Designing a nanobody against a Peptostreptococcus phage protein

A tyrosine on one of the target's helices meets all three binding loops of our starting nanobody. The target is a phage protein from Peptostreptococcus, possibly just one domain of it. Every structure and effect on binding here is a computed estimate, with no experimental test behind it.

The target sequence is: MAKKNVEKKENEAVQERVEELYDKQDFIDNAKELGYERYIVVGALFDCDKDRLSKKELDNLVNKFLRK

The starting nanobody is: QVQLVESGGGSVQAGGSLRLSCAASGNVESLYAMGWFRQGPGKEREGVASILTINGSAYYTDSVKGRFTISQDNAKNTIYLQMNSLKPEDTAMYFCAGAGPDMYSFFEPSDYDYWGRGTQVTVSS

Here is the predicted structure of the unmutated complex.
Amino acid sequence: MAKKNVEKKENEAVQERVEELYDKQDFIDNAKELGYERYIVVGALFDCDKDRLSKKELDNLVNKFLRK
Amino acid sequence: QVQLVESGGGSVQAGGSLRLSCAASGNVESLYAMGWFRQGPGKEREGVASILTINGSAYYTDSVKGRFTISQDNAKNTIYLQMNSLKPEDTAMYFCAGAGPDMYSFFEPSDYDYWGRGTQVTVSS
């Protein structure tokens, strides 16, 4: 009982601490699944210094790119 | 189809300037990016500068940053490459290229669908 509950809480804590991060190439490769033309994703990420981003961070960069 | 015609090449002394033009005609609505590539003797074709049609964002390879400027005139479907502080290593055939929206990189030749015939730039030391 207690061992099983501890393992479940640890797994939930690990899942809650992990924000999904993807590298730039993953976003470029999957641009269509994200609802973007690929060249927009390439442009939005070109000067980004981070190697890995969340989807939320990508969406913000794309919005900034499209407002130029 | 899209046709790309470069002009403005020539010979110049090191430290000099040249301005290249590339006029696009035909189905220009299929162009989402345009750019300049170059190929020196015995070398592979390499990217120089690219520009996106939707917002004019410009991108440069490190070797030309601060010296070259790409720009566009959407009313004339034309891009330009202003080349300043030219060096002998800038000697190459310069090609205008155009691409659709499904490109993975701004400087990879295989991502560009349309190509001009090129214009020669020669920089003497």

Numbering runs sequentially along each chain, without an antibody scheme. That target tyrosine is Tyr39, and the binder surrounds it with Tyr32 from CDR1, Leu52 and Ile54 from CDR2, and Pro101 and Met103 from CDR3. The target's Arg38 lies on one side, and its Val42, Gly43 and Phe46 follow along the helix, with Phe65 nearby. Swaps are always in the binder, and each design is built on and compared with the best so far, which we call the reference.

We begin with three CDR3 swaps: aspartate 102 to tyrosine, tyrosine 104 to leucine and phenylalanine 106 to lysine. The design badly underperforms in silico, with no reliable pose. In the reference, Asp102 forms a salt bridge with the target's Arg38, Tyr104 rests against Ile28 and Arg38, and Phe106 covers Val42, Gly43 and Phe46. Losing the charge pair or putting a charge on that nonpolar patch could each be costly.

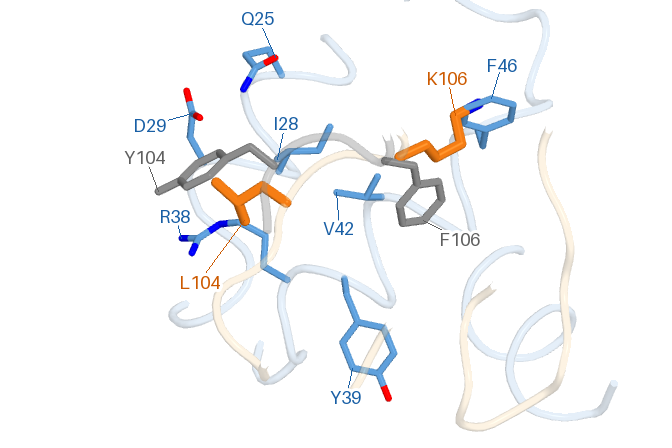
Tyrosine 104 to leucine and phenylalanine 106 to lysine, overlaid on the reference pose near Ile28, Arg38 and Phe46, with old side chains gray, new ones orange and target residues blue. Throughout, dashed lines are the polar contacts of just the one model drawn; only those that persist from model to model count as bonds in the text.

Next come tyrosine 32 to leucine, proline 101 to tyrosine and aspartate 102 to tryptophan. These are predicted to be strongly deleterious, and the binding position becomes uncertain. Tyr32 and Pro101 both lie against the target's Tyr39, and Pro101 also makes a backbone-to-backbone hydrogen bond with it. Large rings at 101 and 102 may distort the loop, besides removing the salt bridge.

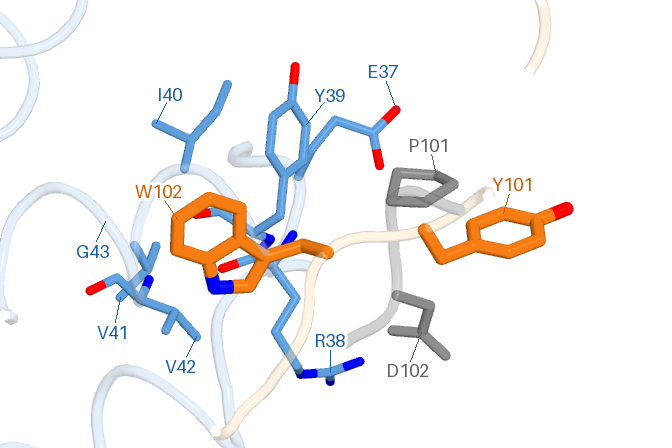
Proline 101 to tyrosine and aspartate 102 to tryptophan, overlaid on the reference pose beside target Glu37, Arg38 and Tyr39.

With serine 57 to arginine in CDR2 and methionine 103 to phenylalanine in CDR3, the modelled interface improves, and this becomes the reference. Ser57 only grazes the target's Phe65 and Lys68, whereas the longer arginine lies against Phe65 and hydrogen bonds to its backbone. Phe103 keeps the Tyr39 contact and adds Val42. In exchange, the binder's Asn55 gives up its own bond to Phe65 and its contact with Lys68, and Leu52 leaves Tyr39. This pairing cannot tell us which swap helps.

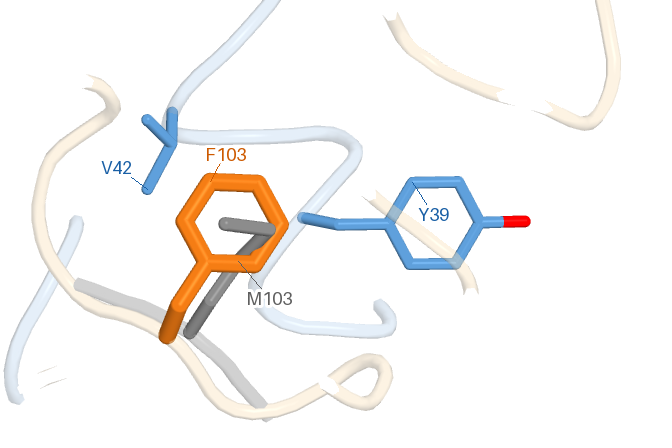
Methionine 103 to phenylalanine, beside target Tyr39 and Val42.

Now take tyrosine 32 to tryptophan with tyrosine 104 to histidine. The design is predicted to bind much worse and finds no dependable pose. In this reference, Tyr104 hydrogen bonds to the target's Arg38 as well as leaning on it and Ile28. Histidine may be too short for both jobs, or tryptophan too bulky beside Tyr39.

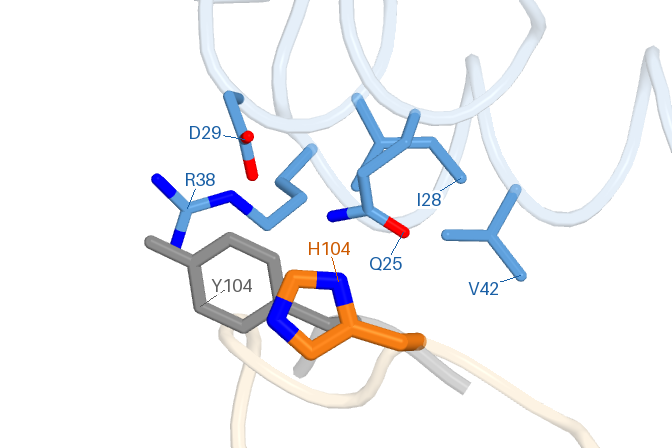
Tyrosine 104 to histidine, near target Ile28 and Arg38.

Aspartate 102 to leucine comes with phenylalanine 106 to serine. The modelled interface deteriorates sharply, leaving no trustworthy pose. Leucine cannot pair with the charge on the target's Arg38, and little serine would probably leave Val42, Gly43 and Phe46 uncovered.

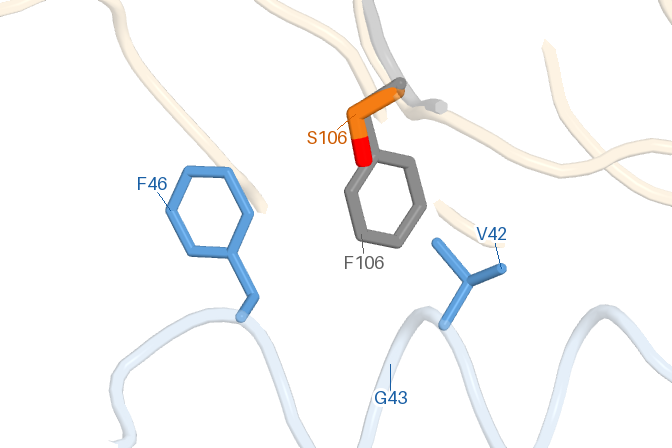
Phenylalanine 106 to serine, overlaid on the reference pose at target Val42, Gly43 and Phe46.

The next design combines tyrosine 32 to leucine, aspartate 102 to threonine and tyrosine 104 to tryptophan. It underperforms in silico by a wide margin, with its placement unresolved. Threonine is polar but uncharged, and tryptophan lacks the tyrosine hydroxyl, so both of these partners of the target's Arg38 change just as Tyr39 loses an aromatic neighbour.

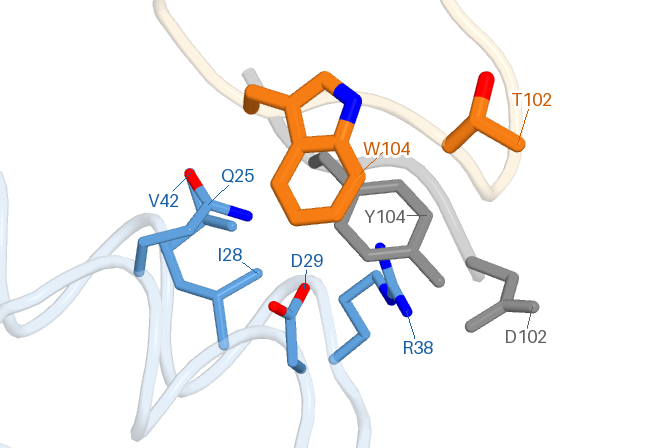
Aspartate 102 to threonine and tyrosine 104 to tryptophan, near target Ile28 and Arg38.

Arginine 57 to tryptophan and phenylalanine 107 to valine together are predicted to be highly deleterious. There is no firm pose to inspect, but a rigid indole seems unlikely to reproduce arginine's bond to the target's Phe65 backbone. Valine may also fall short of Phe46, which Phe107 touches in the reference.

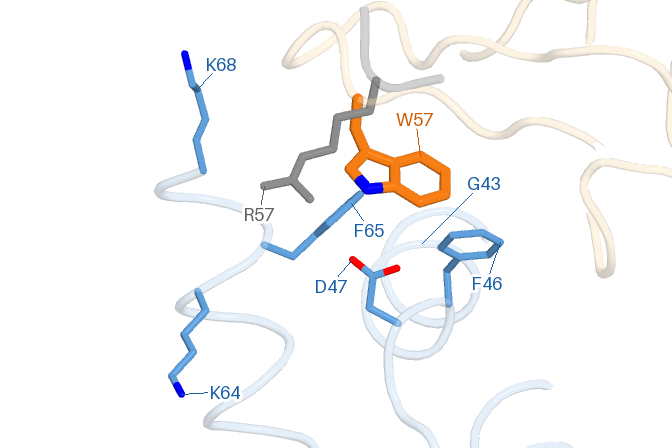
Arginine 57 to tryptophan, near target Lys64, Phe65 and Lys68.

Here is a single swap, tyrosine 32 to lysine. It is predicted to bind worse. Lysine still lies against the target's Tyr39, so the contacts alone do not explain the drop. Its flexible chain may simply fit less well than a ring in these surroundings.

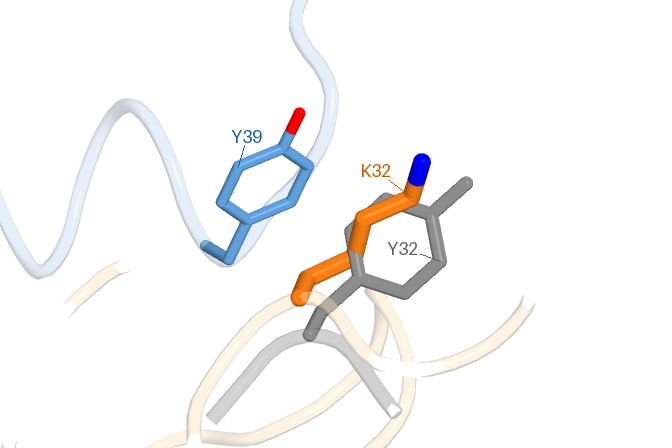
Tyrosine 32 to lysine, beside target Tyr39.

In CDR2, we have arginine 57 to glycine and tyrosine 59 to valine. The modelled interface deteriorates severely, and no clear pose emerges. Arg57 reaches the target's Phe65 and Tyr59 reaches Phe46, so shrinking both plausibly takes away much of this loop's grip.

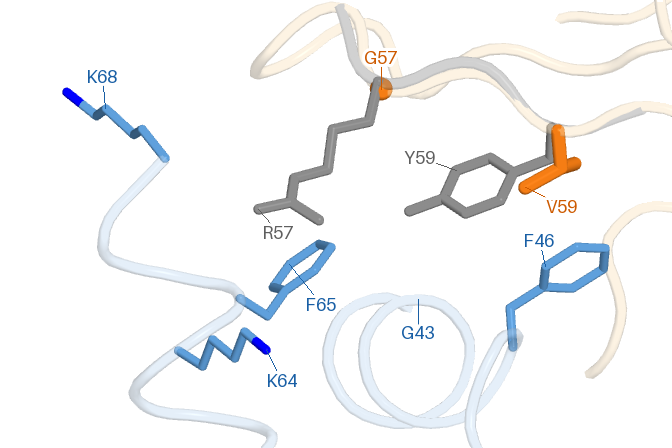
Arginine 57 to glycine and tyrosine 59 to valine, overlaid on the reference pose near target Phe46 and Phe65.

Tyrosine 32 to lysine returns, alongside arginine 57 to isoleucine and proline 101 to threonine. This design is predicted to bind far worse, without a settled pose. Isoleucine's side chain cannot hydrogen bond to the target's Phe65, and threonine lacks the ring that may position residue 101 against Tyr39.

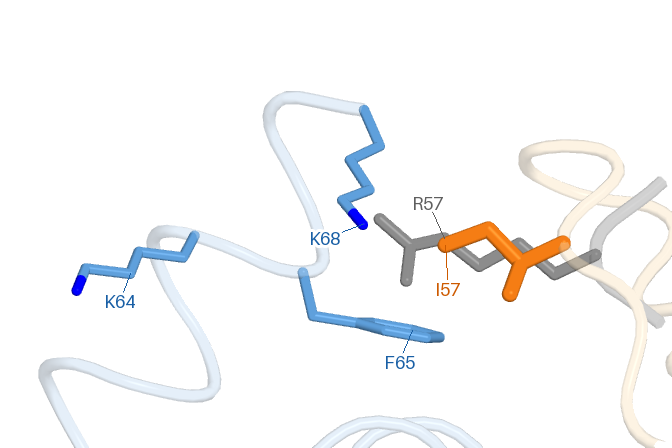
Arginine 57 to isoleucine, near target Lys64, Phe65 and Lys68.

Consider tyrosine 104 to phenylalanine, serine 105 to alanine and phenylalanine 106 to tyrosine. The design greatly underperforms in silico and cannot be placed with confidence. Each swap merely removes or adds a hydroxyl. Ser105 only brushes the target's Val42, so likelier causes are a lost hydrogen bond from 104 to Arg38 or a new polar group pressed against the nonpolar patch around Gly43.

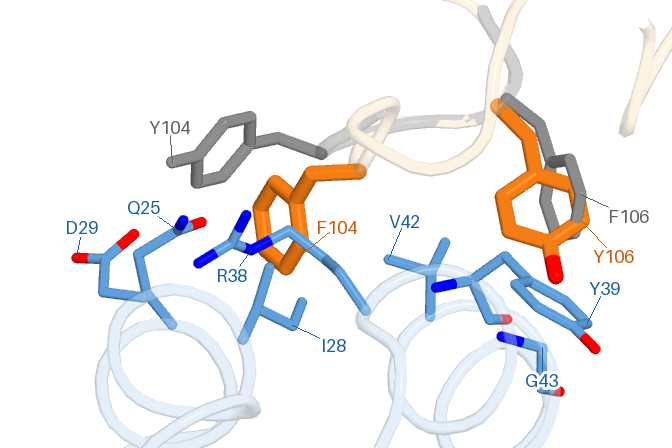
Tyrosine 104 to phenylalanine and phenylalanine 106 to tyrosine, overlaid on the reference pose near target Arg38, Val42 and Gly43.

Arginine 57 to serine, on its own, restores the starting residue. The swap is predicted to be deleterious. Serine again hardly reaches the target's Phe65 and Lys68. The binder's Asn55 regains its Phe65 hydrogen bond and Lys68 contact, and Leu52 returns to Tyr39, but this apparently does not compensate. With Phe103 present, then, the prediction favors arginine.

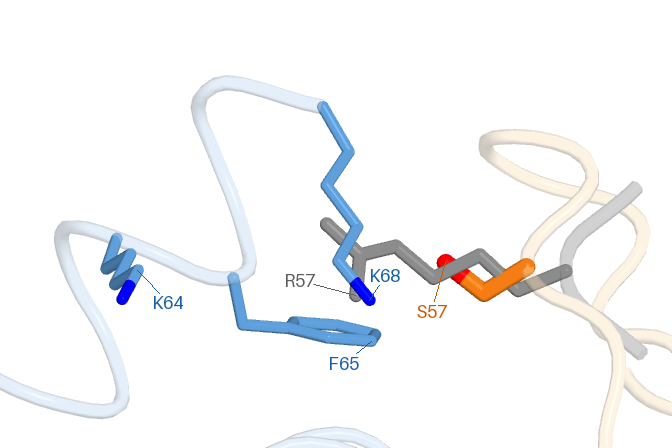
Arginine 57 to serine, near target Phe65 and Lys68.

Back in CDR3 are alanine 99 to arginine, proline 101 to alanine and phenylalanine 106 to tyrosine. The modelled interface deteriorates markedly, and the pose is left in doubt. Ala99 has no lasting target contact, though arginine there could disturb the loop. The other swaps alter residues lying directly on the target's Tyr39 and the patch around Gly43.

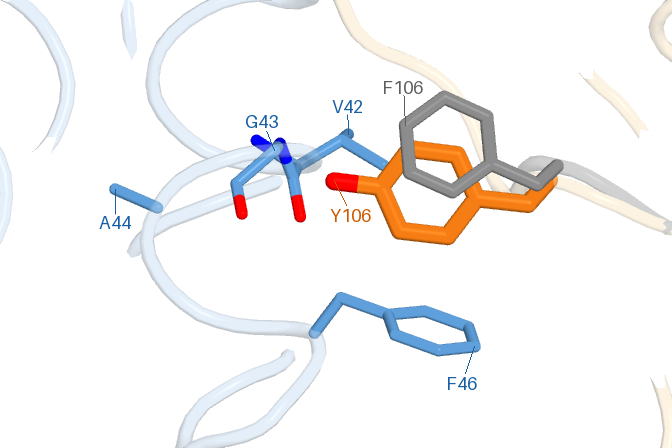
Phenylalanine 106 to tyrosine, overlaid on the reference pose at target Val42, Gly43 and Phe46.

Pairing tyrosine 104 with tryptophan as its replacement, and changing phenylalanine 107 to methionine, gives a design predicted to bind much worse. No convincing pose remains. Tryptophan may not fit against the target's Ile28 and Arg38, while methionine gives up the ring-to-ring contact with Phe46.

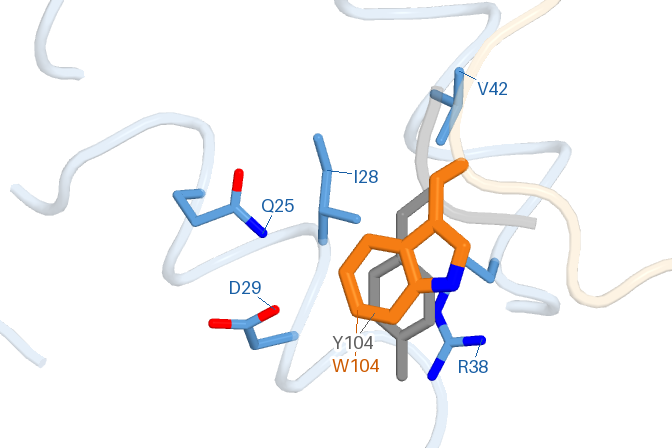
Tyrosine 104 to tryptophan, near target Ile28 and Arg38.

Then come leucine 52 to valine, tyrosine 104 to aspartate and phenylalanine 106 to tyrosine. The combination is predicted to be strongly deleterious, with no dependable placement. Aspartate might seem a good partner for the target's Arg38, but it offers little surface for Ile28 and brings a negative charge near Asp29. Valine shortens the side chain touching Phe65, and 106 again gains a hydroxyl.

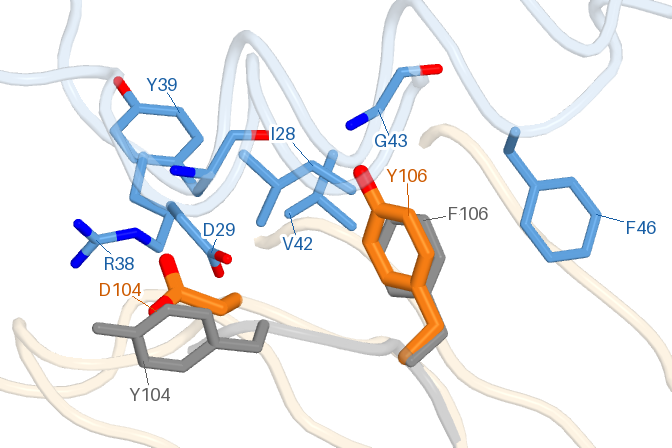
Tyrosine 104 to aspartate and phenylalanine 106 to tyrosine, overlaid on the reference pose near target Ile28, Asp29, Arg38 and Phe46.

Proline 101 to isoleucine is a lone swap. It underperforms heavily in silico, and the pose is no longer reliable. Isoleucine is also nonpolar, so a greasy side chain seems insufficient. Proline's constrained backbone probably sets up the hydrogen bond to the target's Tyr39, which would fit the poor showing of the designs with tyrosine, threonine or alanine here.

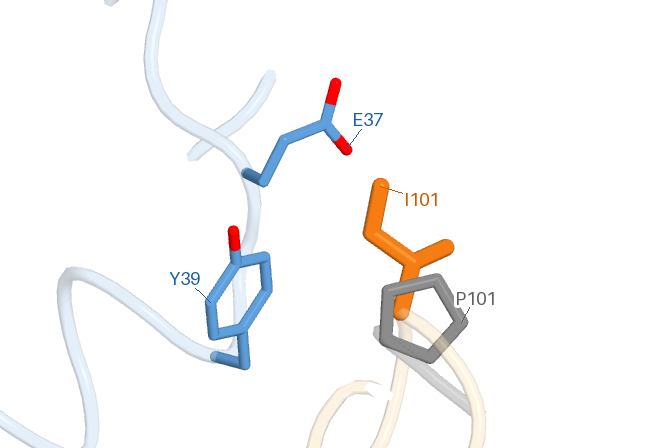
Proline 101 to isoleucine, beside target Glu37 and Tyr39.

Now we combine tyrosine 32 to lysine, arginine 57 to serine and phenylalanine 103 to leucine. The design outperforms the reference in silico and replaces it. Lys32 stays on the target's Tyr39, Ser57 draws back from Phe65, and Leu103 only skims Arg38, Tyr39 and Val42. The binder's Leu52 regains Tyr39, Asn55 recovers its bond to Phe65, and Ile54 shifts from Tyr39 to Ile40.

The first two swaps were each predicted to be deleterious alone, so context matters. Perhaps a smaller residue at 103 lets the loops settle differently, but leucine is never tested by itself.

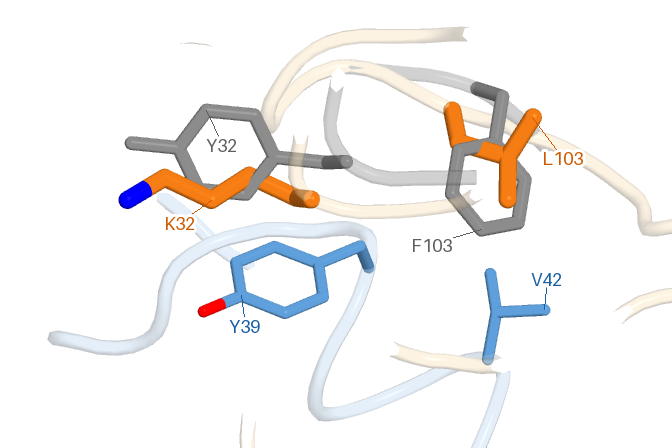
Phenylalanine 103 to leucine and tyrosine 32 to lysine, near target Tyr39 and Val42.

Glutamate 108 to lysine reverses a charge in CDR3. It is predicted to be beneficial and is carried forward. Neither residue keeps a steady contact with the target, and the binder's Ile54 actually loses touch with Ile40, so the contacts do not explain the gain.

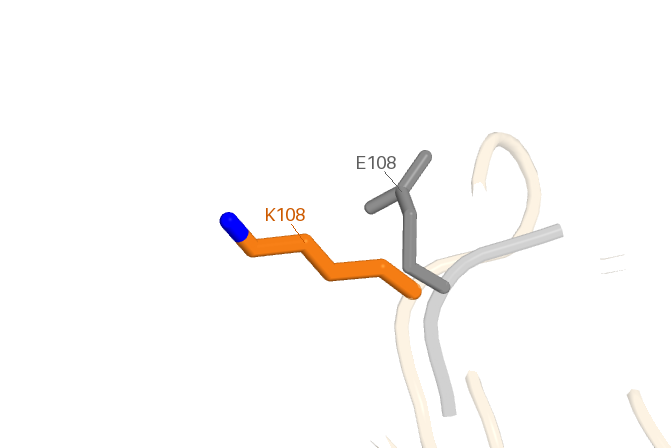
Glutamate 108 to lysine, with no target residue close enough to be drawn.

That design is the best overall. It differs from the start by tyrosine 32 to lysine, methionine 103 to leucine and glutamate 108 to lysine. It is predicted to bind far better than the start, although confidence in its modelled interface is only moderate.

Its sequence is: QVQLVESGGGSVQAGGSLRLSCAASGNVESLKAMGWFRQGPGKEREGVASILTINGSAYYTDSVKGRFTISQDNAKNTIYLQMNSLKPEDTAMYFCAGAGPDLYSFFKPSDYDYWGRGTQVTVSS

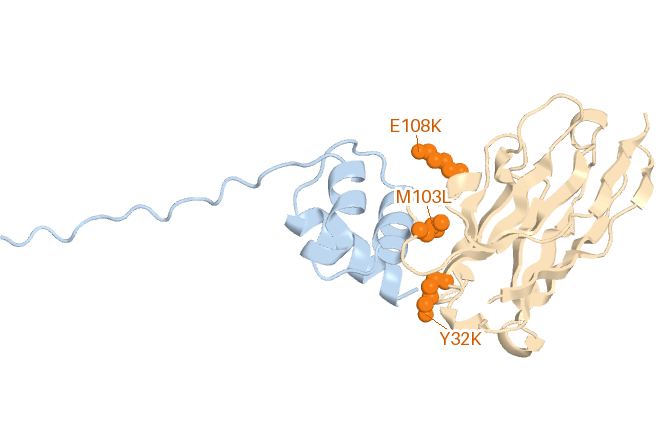
The whole final complex, with the target pale blue, the binder pale orange and side chains that differ from the start as orange spheres.

So what does this target want? The predictions favor proline at binder position 101, lying on the target's Tyr39 and making backbone hydrogen bonds with it and Arg38. They favor an acid at 102 to pair with Arg38, and tyrosine at 104 to hydrogen bond to Arg38 while covering Ile28. The patch of Val42, Gly43 and Phe46 suits aromatic rings: the binder's Phe106, Phe107 and Tyr59, the last also bonding to the Gly43 backbone. The target's Phe65 takes a nonpolar contact from Leu52 and a hydrogen bond to its backbone, from Asn55 or, in another setting, Arg57.

The predictions argue against replacing Pro101, removing the charge at 102, or changing the rings at 59, 104, 106 and 107, though of these only the proline is tested alone. The room for predicted gains lies at 32, 57 and 103, best judged together, and at 108, where lysine is favored over glutamate.